# Substitutions in a minibinder directed at a GSKIP domain-containing protein

The target is a GSKIP domain-containing protein from Neoptera.

Target sequence: MESNGETIIQWKKEAQSVLNDIKLHVQDVELSNLQPPSSGVYFNITTLENKKFCIYLGRPGFKVVGNNYDDITIVNNNQVYETPYALLNNISDQYAQSFENLITNKLLELKEKN

Starting binder sequence: DEEALIVEIIRLLAKNPGTTRKIFKKMRESGDQKAIQILAKVVERGAKISDVPKSEVKVVGKFLKEAGRFFPPSQ

All structures and effects on binding described here are computed predictions, not measurements.

## 1. E2->W/N16->V/G18->Q

In the starting binder, the first parent, E2 rests against target L110 and K113, and G18 grazes target N89. The loop residue N16 contacts target F99 and I103 and hydrogen-bonds to the A96 backbone.

Predicted affinity decreases, and the parent is retained. The mutant has no reliable pose. Valine cannot form a side-chain hydrogen bond, which may matter, but the substitutions cannot be judged separately.

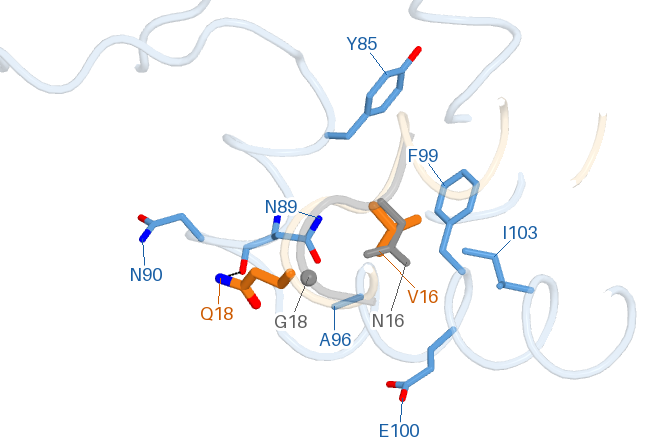
N16->V/G18->Q near target N89, A96, F99 and I103, with old side chains in gray, new ones in orange and target residues in blue. Throughout, dashed lines are the polar contacts of just the one model drawn; a bond that most other predictions lack is treated as absent in the text.

## 2. N16->R/P73->M

Binder N16 lies against target A96, F99 and I103, while P73, in a loop near the C-terminus, touches target L108.

The pair is predicted to diminish binding and is dropped. Its placement on the target is uncertain. Arginine may be too long for the asparagine site, or losing proline may loosen the terminal loop.

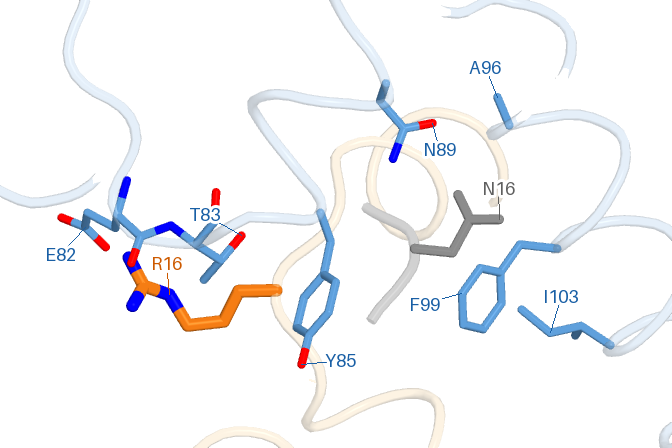
N16->R near target Y85, N89, A96 and F99, with the mutant overlaid on the parent's pose.

## 3. L5->W/L64->I

L5, on binder helix 1, nestles among target K106, E109, L110 and K113. L64, on helix 4, meets target L107.

Predicted binding is weaker, so both leucines stay. No dependable complex emerges. Both replacements are hydrophobic, suggesting a problem of shape, either the bulk of tryptophan or the β-branch of isoleucine.

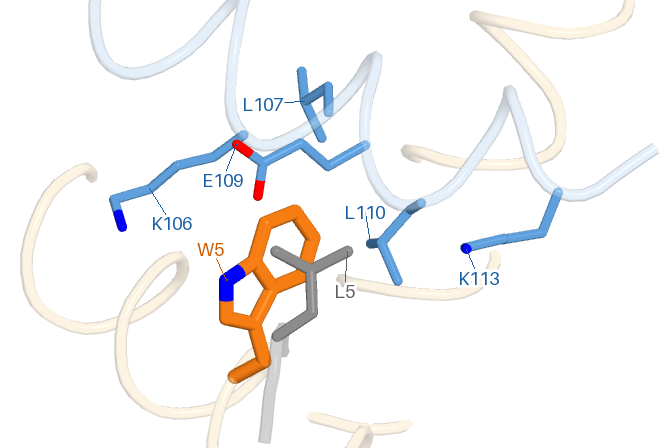
L5->W beside target K106, E109, L110 and K113.

## 4. I23->F/I38->L/E44->R

I23, on binder helix 2, only brushes target L107. I38 and E44, on helix 3, make no consistent contact with the target.

Predicted affinity increases, and this mutant becomes the parent. F23 lies against target E100 and I103, L38 reaches L107, and R44 stays clear of the interface. The binder also shifts: its L12, L13 and N16 gain contacts with target K106, F99 and Y85, respectively. Meanwhile, binder E2 leaves target K113, and K15 loses its contact with F99 and its backbone hydrogen bond to Y95. Better coverage of the target's hydrophobic surface is a plausible cause, though no substitution is isolated.

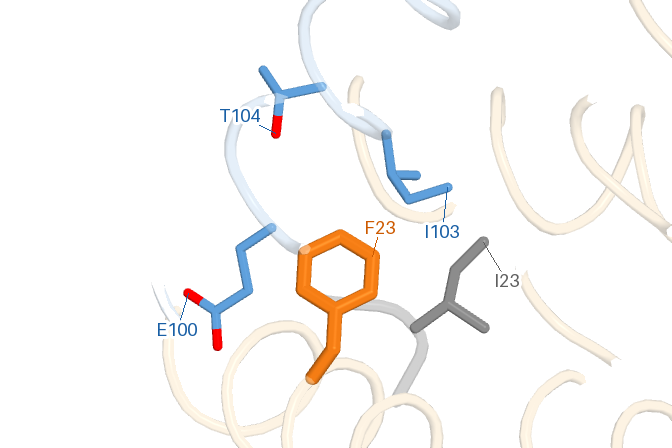
I23->F near target E100, I103 and T104, with the previous binder overlaid on the new pose.

## 5. L5->K/E8->D/K26->F

Binder L5 contacts target K106, E109 and L110. Binder E8 forms a salt bridge with target K106, and binder K26 forms one with target E100.

This combination is predicted to diminish binding sharply and is discarded. No trustworthy pose is found. Charging a hydrophobic position, shortening one salt-bridge partner and removing another could each contribute.

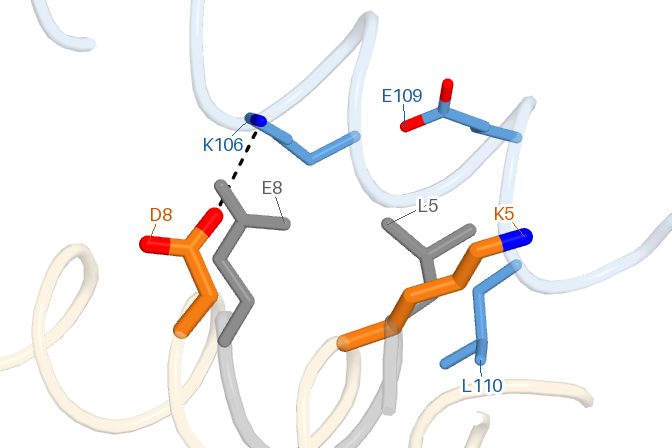
L5->K/E8->D beside target K106, E109 and L110.

## 6. L5->A

Here the only change is to binder L5, which lies against target K106, E109 and L110.

Predicted affinity falls steeply, and the parent stands. The binder no longer docks convincingly. Alanine favors helices, so lost hydrophobic packing is a likelier cause than a broken helix. Together with the tryptophan and lysine mutants, this suggests a preference for a medium-sized aliphatic side chain.

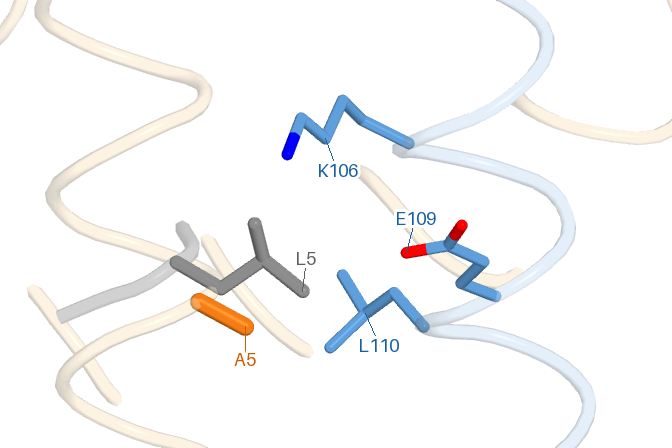
L5->A next to target K106, E109 and L110.

## 7. E2->D

E2, at the start of binder helix 1, touches target L110.

Predicted binding is essentially unchanged, and the substitution is not adopted. D2 keeps both the charge and the L110 contact, so the extra length of glutamate appears unnecessary.

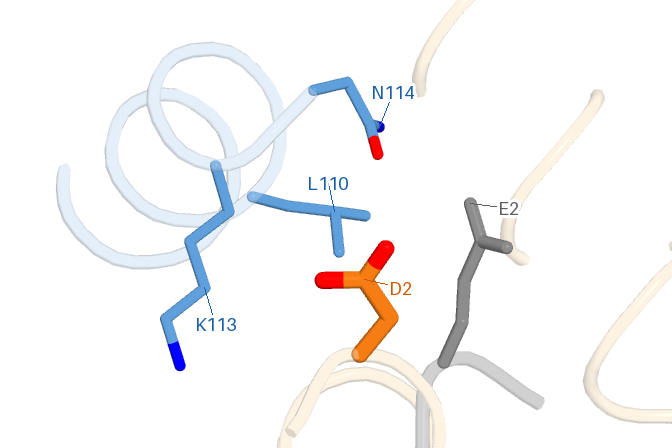
E2->D near target L110, K113 and N114.

## 8. E2->K/L12->F/L39->V

Binder E2 contacts target L110, and L12, on helix 1, sits against L102, I103 and K106. Binder L39, on helix 3, skims target L107.

The mutant has weaker predicted binding and is set aside. Its pose is unresolved. Phenylalanine might crowd position 12, lysine might be repelled by nearby target lysines, or valine might pack less well in helix 3.

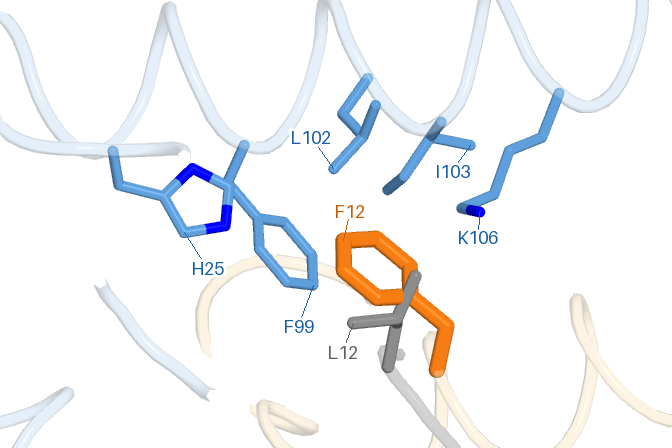
L12->F near target F99, L102, I103 and K106.

## 9. L12->D

Binder L12 lies against target L102 and I103, as well as the positively charged K106.

The substitution is predicted to boost binding and is carried into the new parent. D12 keeps the I103 contact, gives up L102 and forms a salt bridge with K106, while binder E8 loses its packing against that lysine. The new charge pair probably outweighs the lost nonpolar contact, showing that a site beside hydrophobic residues can suit an acid when a partner is within reach.

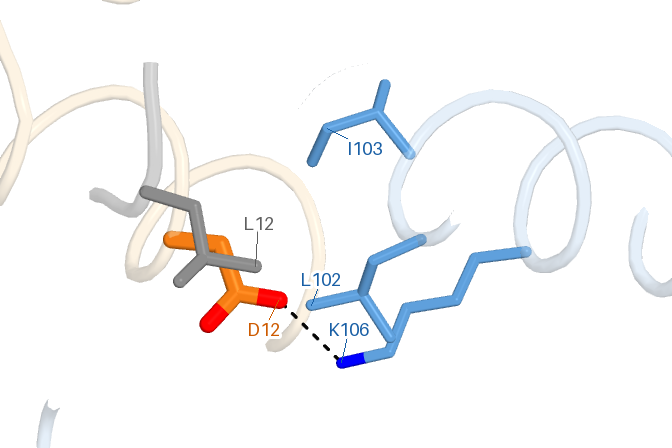
L12->D beside target L102, I103 and K106.

## 10. D12->W/L38->I

Binder D12 touches target I103 and pairs with K106. Binder L38 rests on target L107.

Predicted binding is much weaker, and the parent is kept. The model cannot place the mutant with confidence. Tryptophan removes the salt-bridging carboxylate and adds considerable bulk, although the return to isoleucine at position 38 may share responsibility.

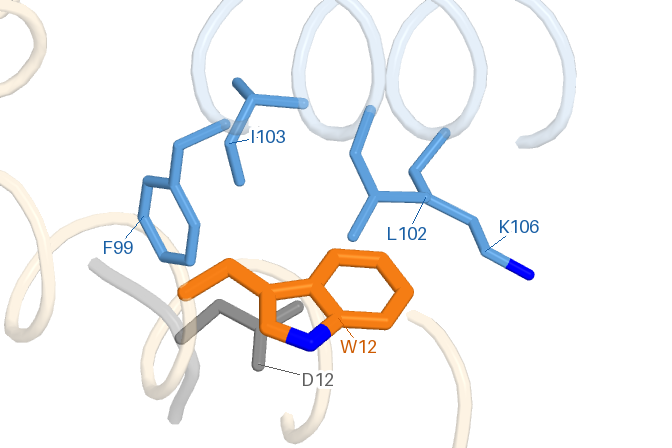
D12->W near target F99, L102, I103 and K106.

## 11. N16->D/T19->N

In the current parent, N16 contacts target Y85 and F99 and hydrogen-bonds to Y95. T19, on binder helix 2, hydrogen-bonds to target N89 and touches A96 and F99.

Predicted affinity increases greatly, making this mutant the parent. D16 preserves the asparagine's contacts and adds a hydrogen bond to target N89. N19 has the same partners as threonine, and binder L13 loses touch with target F99. A carboxylate is a strong hydrogen-bond acceptor and may tighten this polar network, but the gain belongs to the pair, as neither change is tested alone.

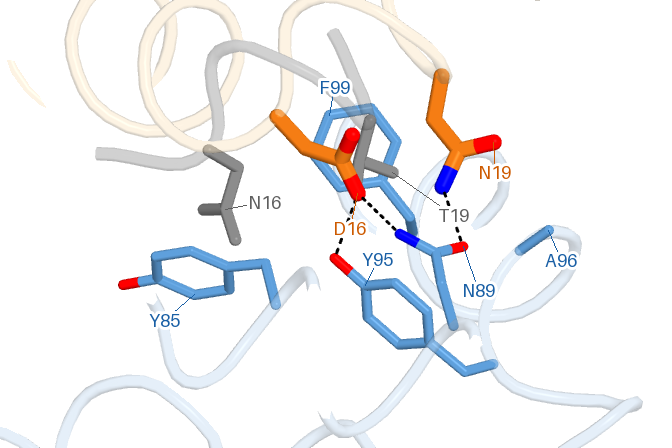
N16->D/T19->N among target Y85, N89, Y95, A96 and F99.

## 12. I9->Q

I9, in the middle of binder helix 1, leans on target K106.

A large decrease in predicted affinity follows, so isoleucine stays. No reliable binding mode remains. The lost contact alone hardly explains so large an effect; a polar amide may be poorly accommodated between the binder and the target helix bearing I103 and L107.

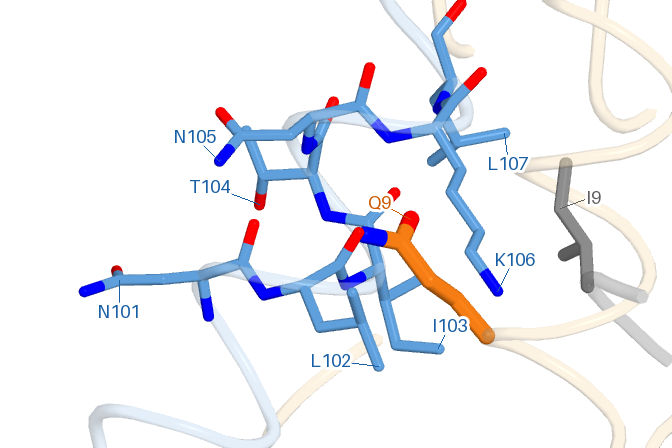
I9->Q near target I103, K106 and L107, with the mutant superposed on the parent's pose.

## 13. N19->E/V42->I

Binder N19 hydrogen-bonds to target N89 and contacts A96 and F99. V42, on helix 3, has only glancing contact with target L107 and L110.

These substitutions are predicted to diminish binding severely and are not kept. The pose becomes uncertain. Glutamate is longer than threonine or asparagine and would add negative charge near binder D16 and target E100, though crowding by I42 is also possible.

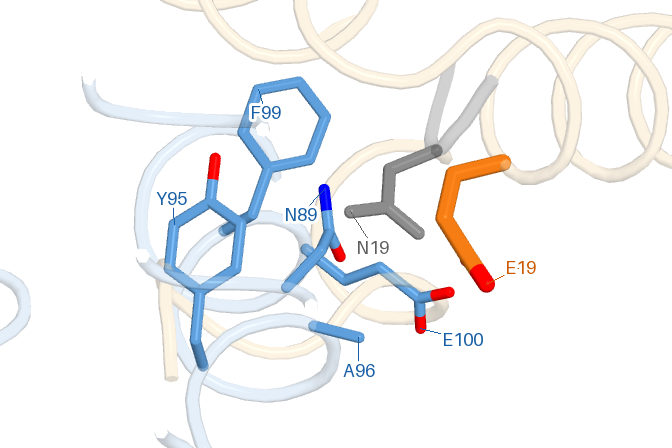
N19->E near target N89, A96, F99 and E100, with the mutant overlaid on the parent's pose.

## 14. K34->E/P53->S

K34, on binder helix 3, just reaches target K111. The loop residue P53 has no persistent target contact.

Predicted affinity holds about level, and the parent is unchanged. E34 lies against target K111 and forms a salt bridge with it, while S53 stays off the interface. Exposed salt bridges often contribute little because water competes for both charges, which may apply here.

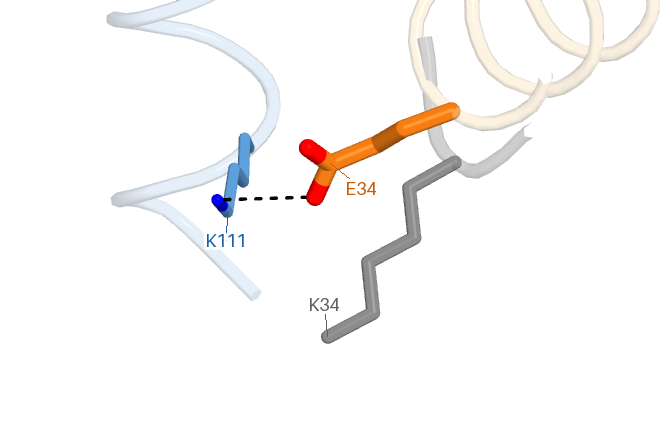
K34->E beside target K111.

## 15. D1->G/L13->G

The binder's N-terminal D1 grazes target K113, and L13, on helix 1, contacts target I103.

There is little change in predicted binding, and neither glycine is adopted. G1 still brushes K113, while G13 only skims F99 and I103. Binder T20 gains contact with target F99, but I6 loses L110 and D12 loses I103. The interface seems able to adjust to the absence of a side chain at position 13.

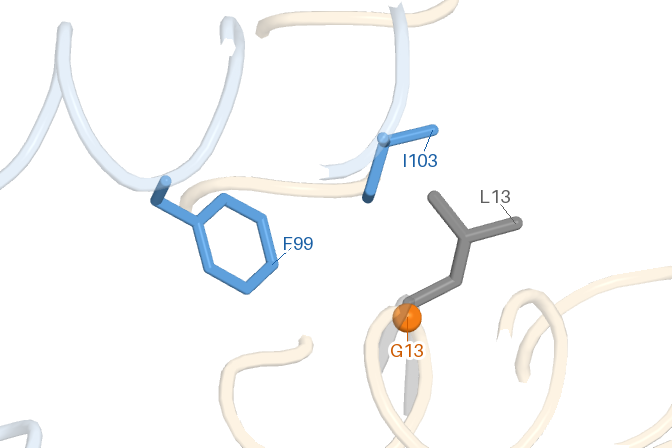
L13->G near target F99 and I103.

## 16. L13->M/I49->L

Binder L13 touches target I103, whereas I49 lies in a loop without lasting target contact.

Predicted binding is about as strong as before, so the parent remains. M13 keeps the I103 contact, L49 makes none, and binder I9 picks up target L110. As with glycine, the result suggests that position 13 is permissive.

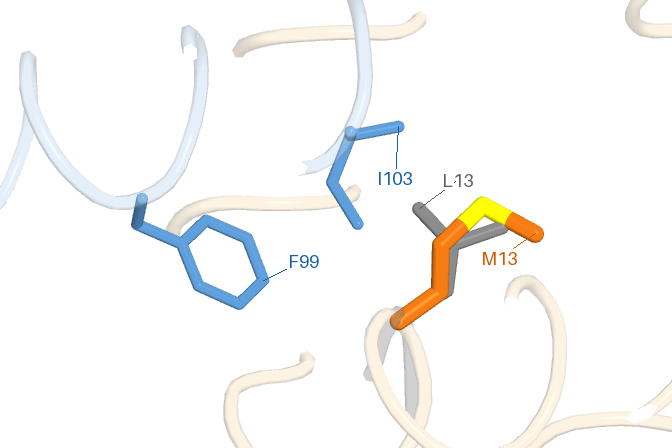
L13->M next to target F99 and I103.

## 17. K15->R/D16->F

K15, at the end of binder helix 1, forms a salt bridge with target D21 and rests on Y85. Binder D16 contacts target Y85 and F99 and hydrogen-bonds to N89 and Y95.

Predicted affinity decreases markedly, and the mutant is rejected. R15 preserves the lysine's interactions. F16 lies against target Y85, Y95 and F99 but makes neither hydrogen bond. Aromatic packing apparently cannot replace those bonds, although an effect of arginine is not excluded.

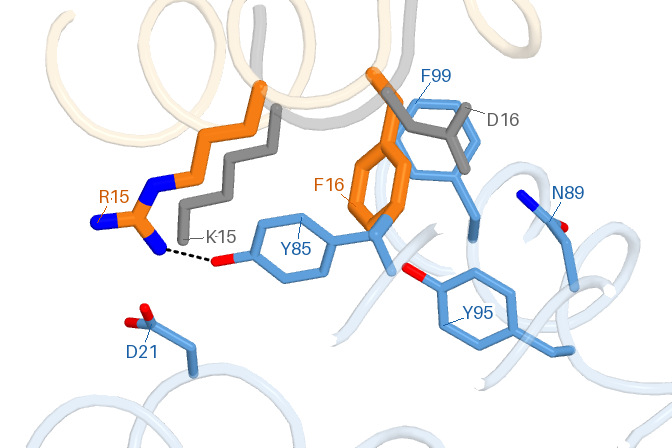
K15->R/D16->F among target D21, Y85, N89, Y95 and F99.

## 18. D12->E/K15->I

Binder D12 pairs with target K106 and touches I103, while binder K15 pairs with target D21 and touches Y85.

The result is far weaker predicted binding, and the parent is retained. No credible pose is obtained. Isoleucine cannot form the D21 salt bridge, and glutamate, despite keeping the charge, may position its carboxylate poorly. Either could account for the loss.

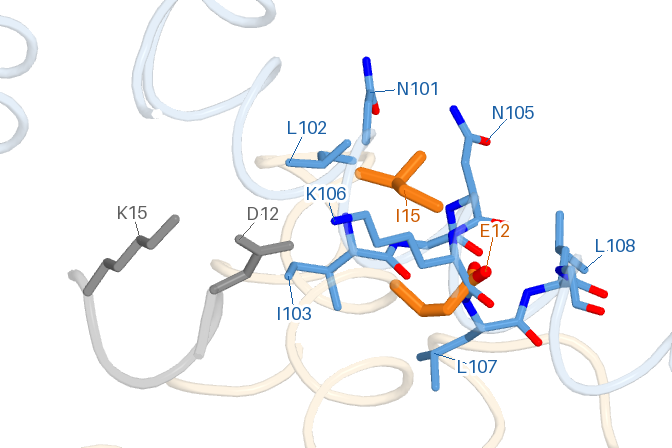
D12->E/K15->I with target L102, I103 and K106 drawn and the mutant superposed on the parent's pose.

## 19. E2->R/I9->R

On binder helix 1, E2 contacts target L110 and I9 contacts target K106.

The two arginines are predicted to diminish binding greatly and are not carried forward. The complex cannot be modelled reliably. Both add positive charge along a lysine-rich target helix, and R9, like glutamine earlier, puts a polar group where isoleucine seems preferred.

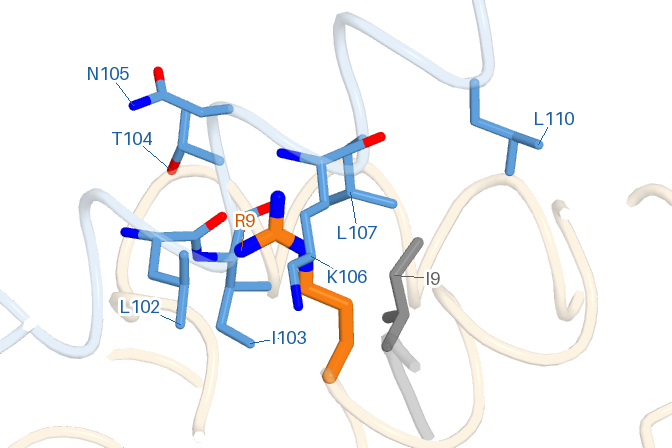
I9->R near target I103, K106, L107 and L110, with the mutant overlaid on the parent's pose.

## Final design and target preferences

The best design is mutant 11, which carries L12->D/N16->D/T19->N/I23->F/I38->L/E44->R. Its interface is modelled with confidence, and its predicted binding is much stronger than that of the starting binder.

Final binder sequence: DEEALIVEIIRDLAKDPGNTRKFFKKMRESGDQKAIQLLAKVVRRGAKISDVPKSEVKVVGKFLKEAGRFFPPSQ

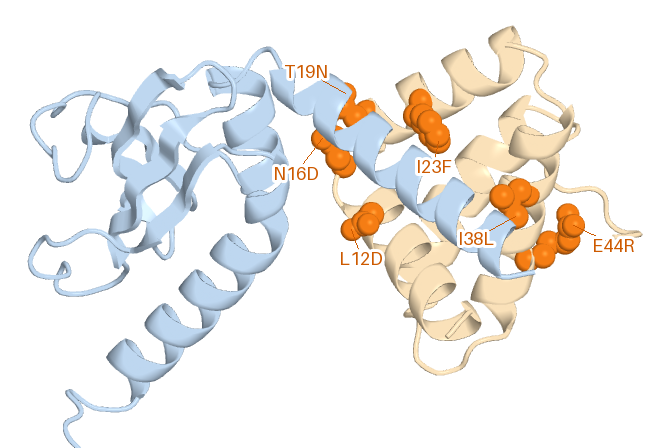
The final complex, with the target in pale blue, the binder in pale orange and side chains that differ from the start as orange spheres.

The predictions favor hydrophobic coverage of the target helix running from F99 to L110. Binder L5 and I9 have the clearest support, since alanine at 5 or glutamine at 9 is alone enough to cause a large predicted loss. Binder F23 against target I103 and L38 against L107 extend this coverage, though their benefit is seen only together with R44.

The favored polar residues have specific partners. Aspartate at binder position 12 pairs with target K106 and is preferred to leucine. Short polar side chains at 16 and 19, best as aspartate and asparagine together, hydrogen-bond in the region of target N89 and Y95. Binder E8, K15 and K26 form salt bridges with target K106, D21 and E100, respectively, but are never tested individually. Position 13 tolerates glycine or methionine, and an added salt bridge to target K111 brings no evident gain.

The predictions argue against a very small side chain at binder position 5 and a polar one at 9. With less certainty, because the evidence comes from combined substitutions, they also disfavor bulky aromatics at 5 and 12, hydrophobic or long residues at 16, glutamate at 19, and positive charge at 2.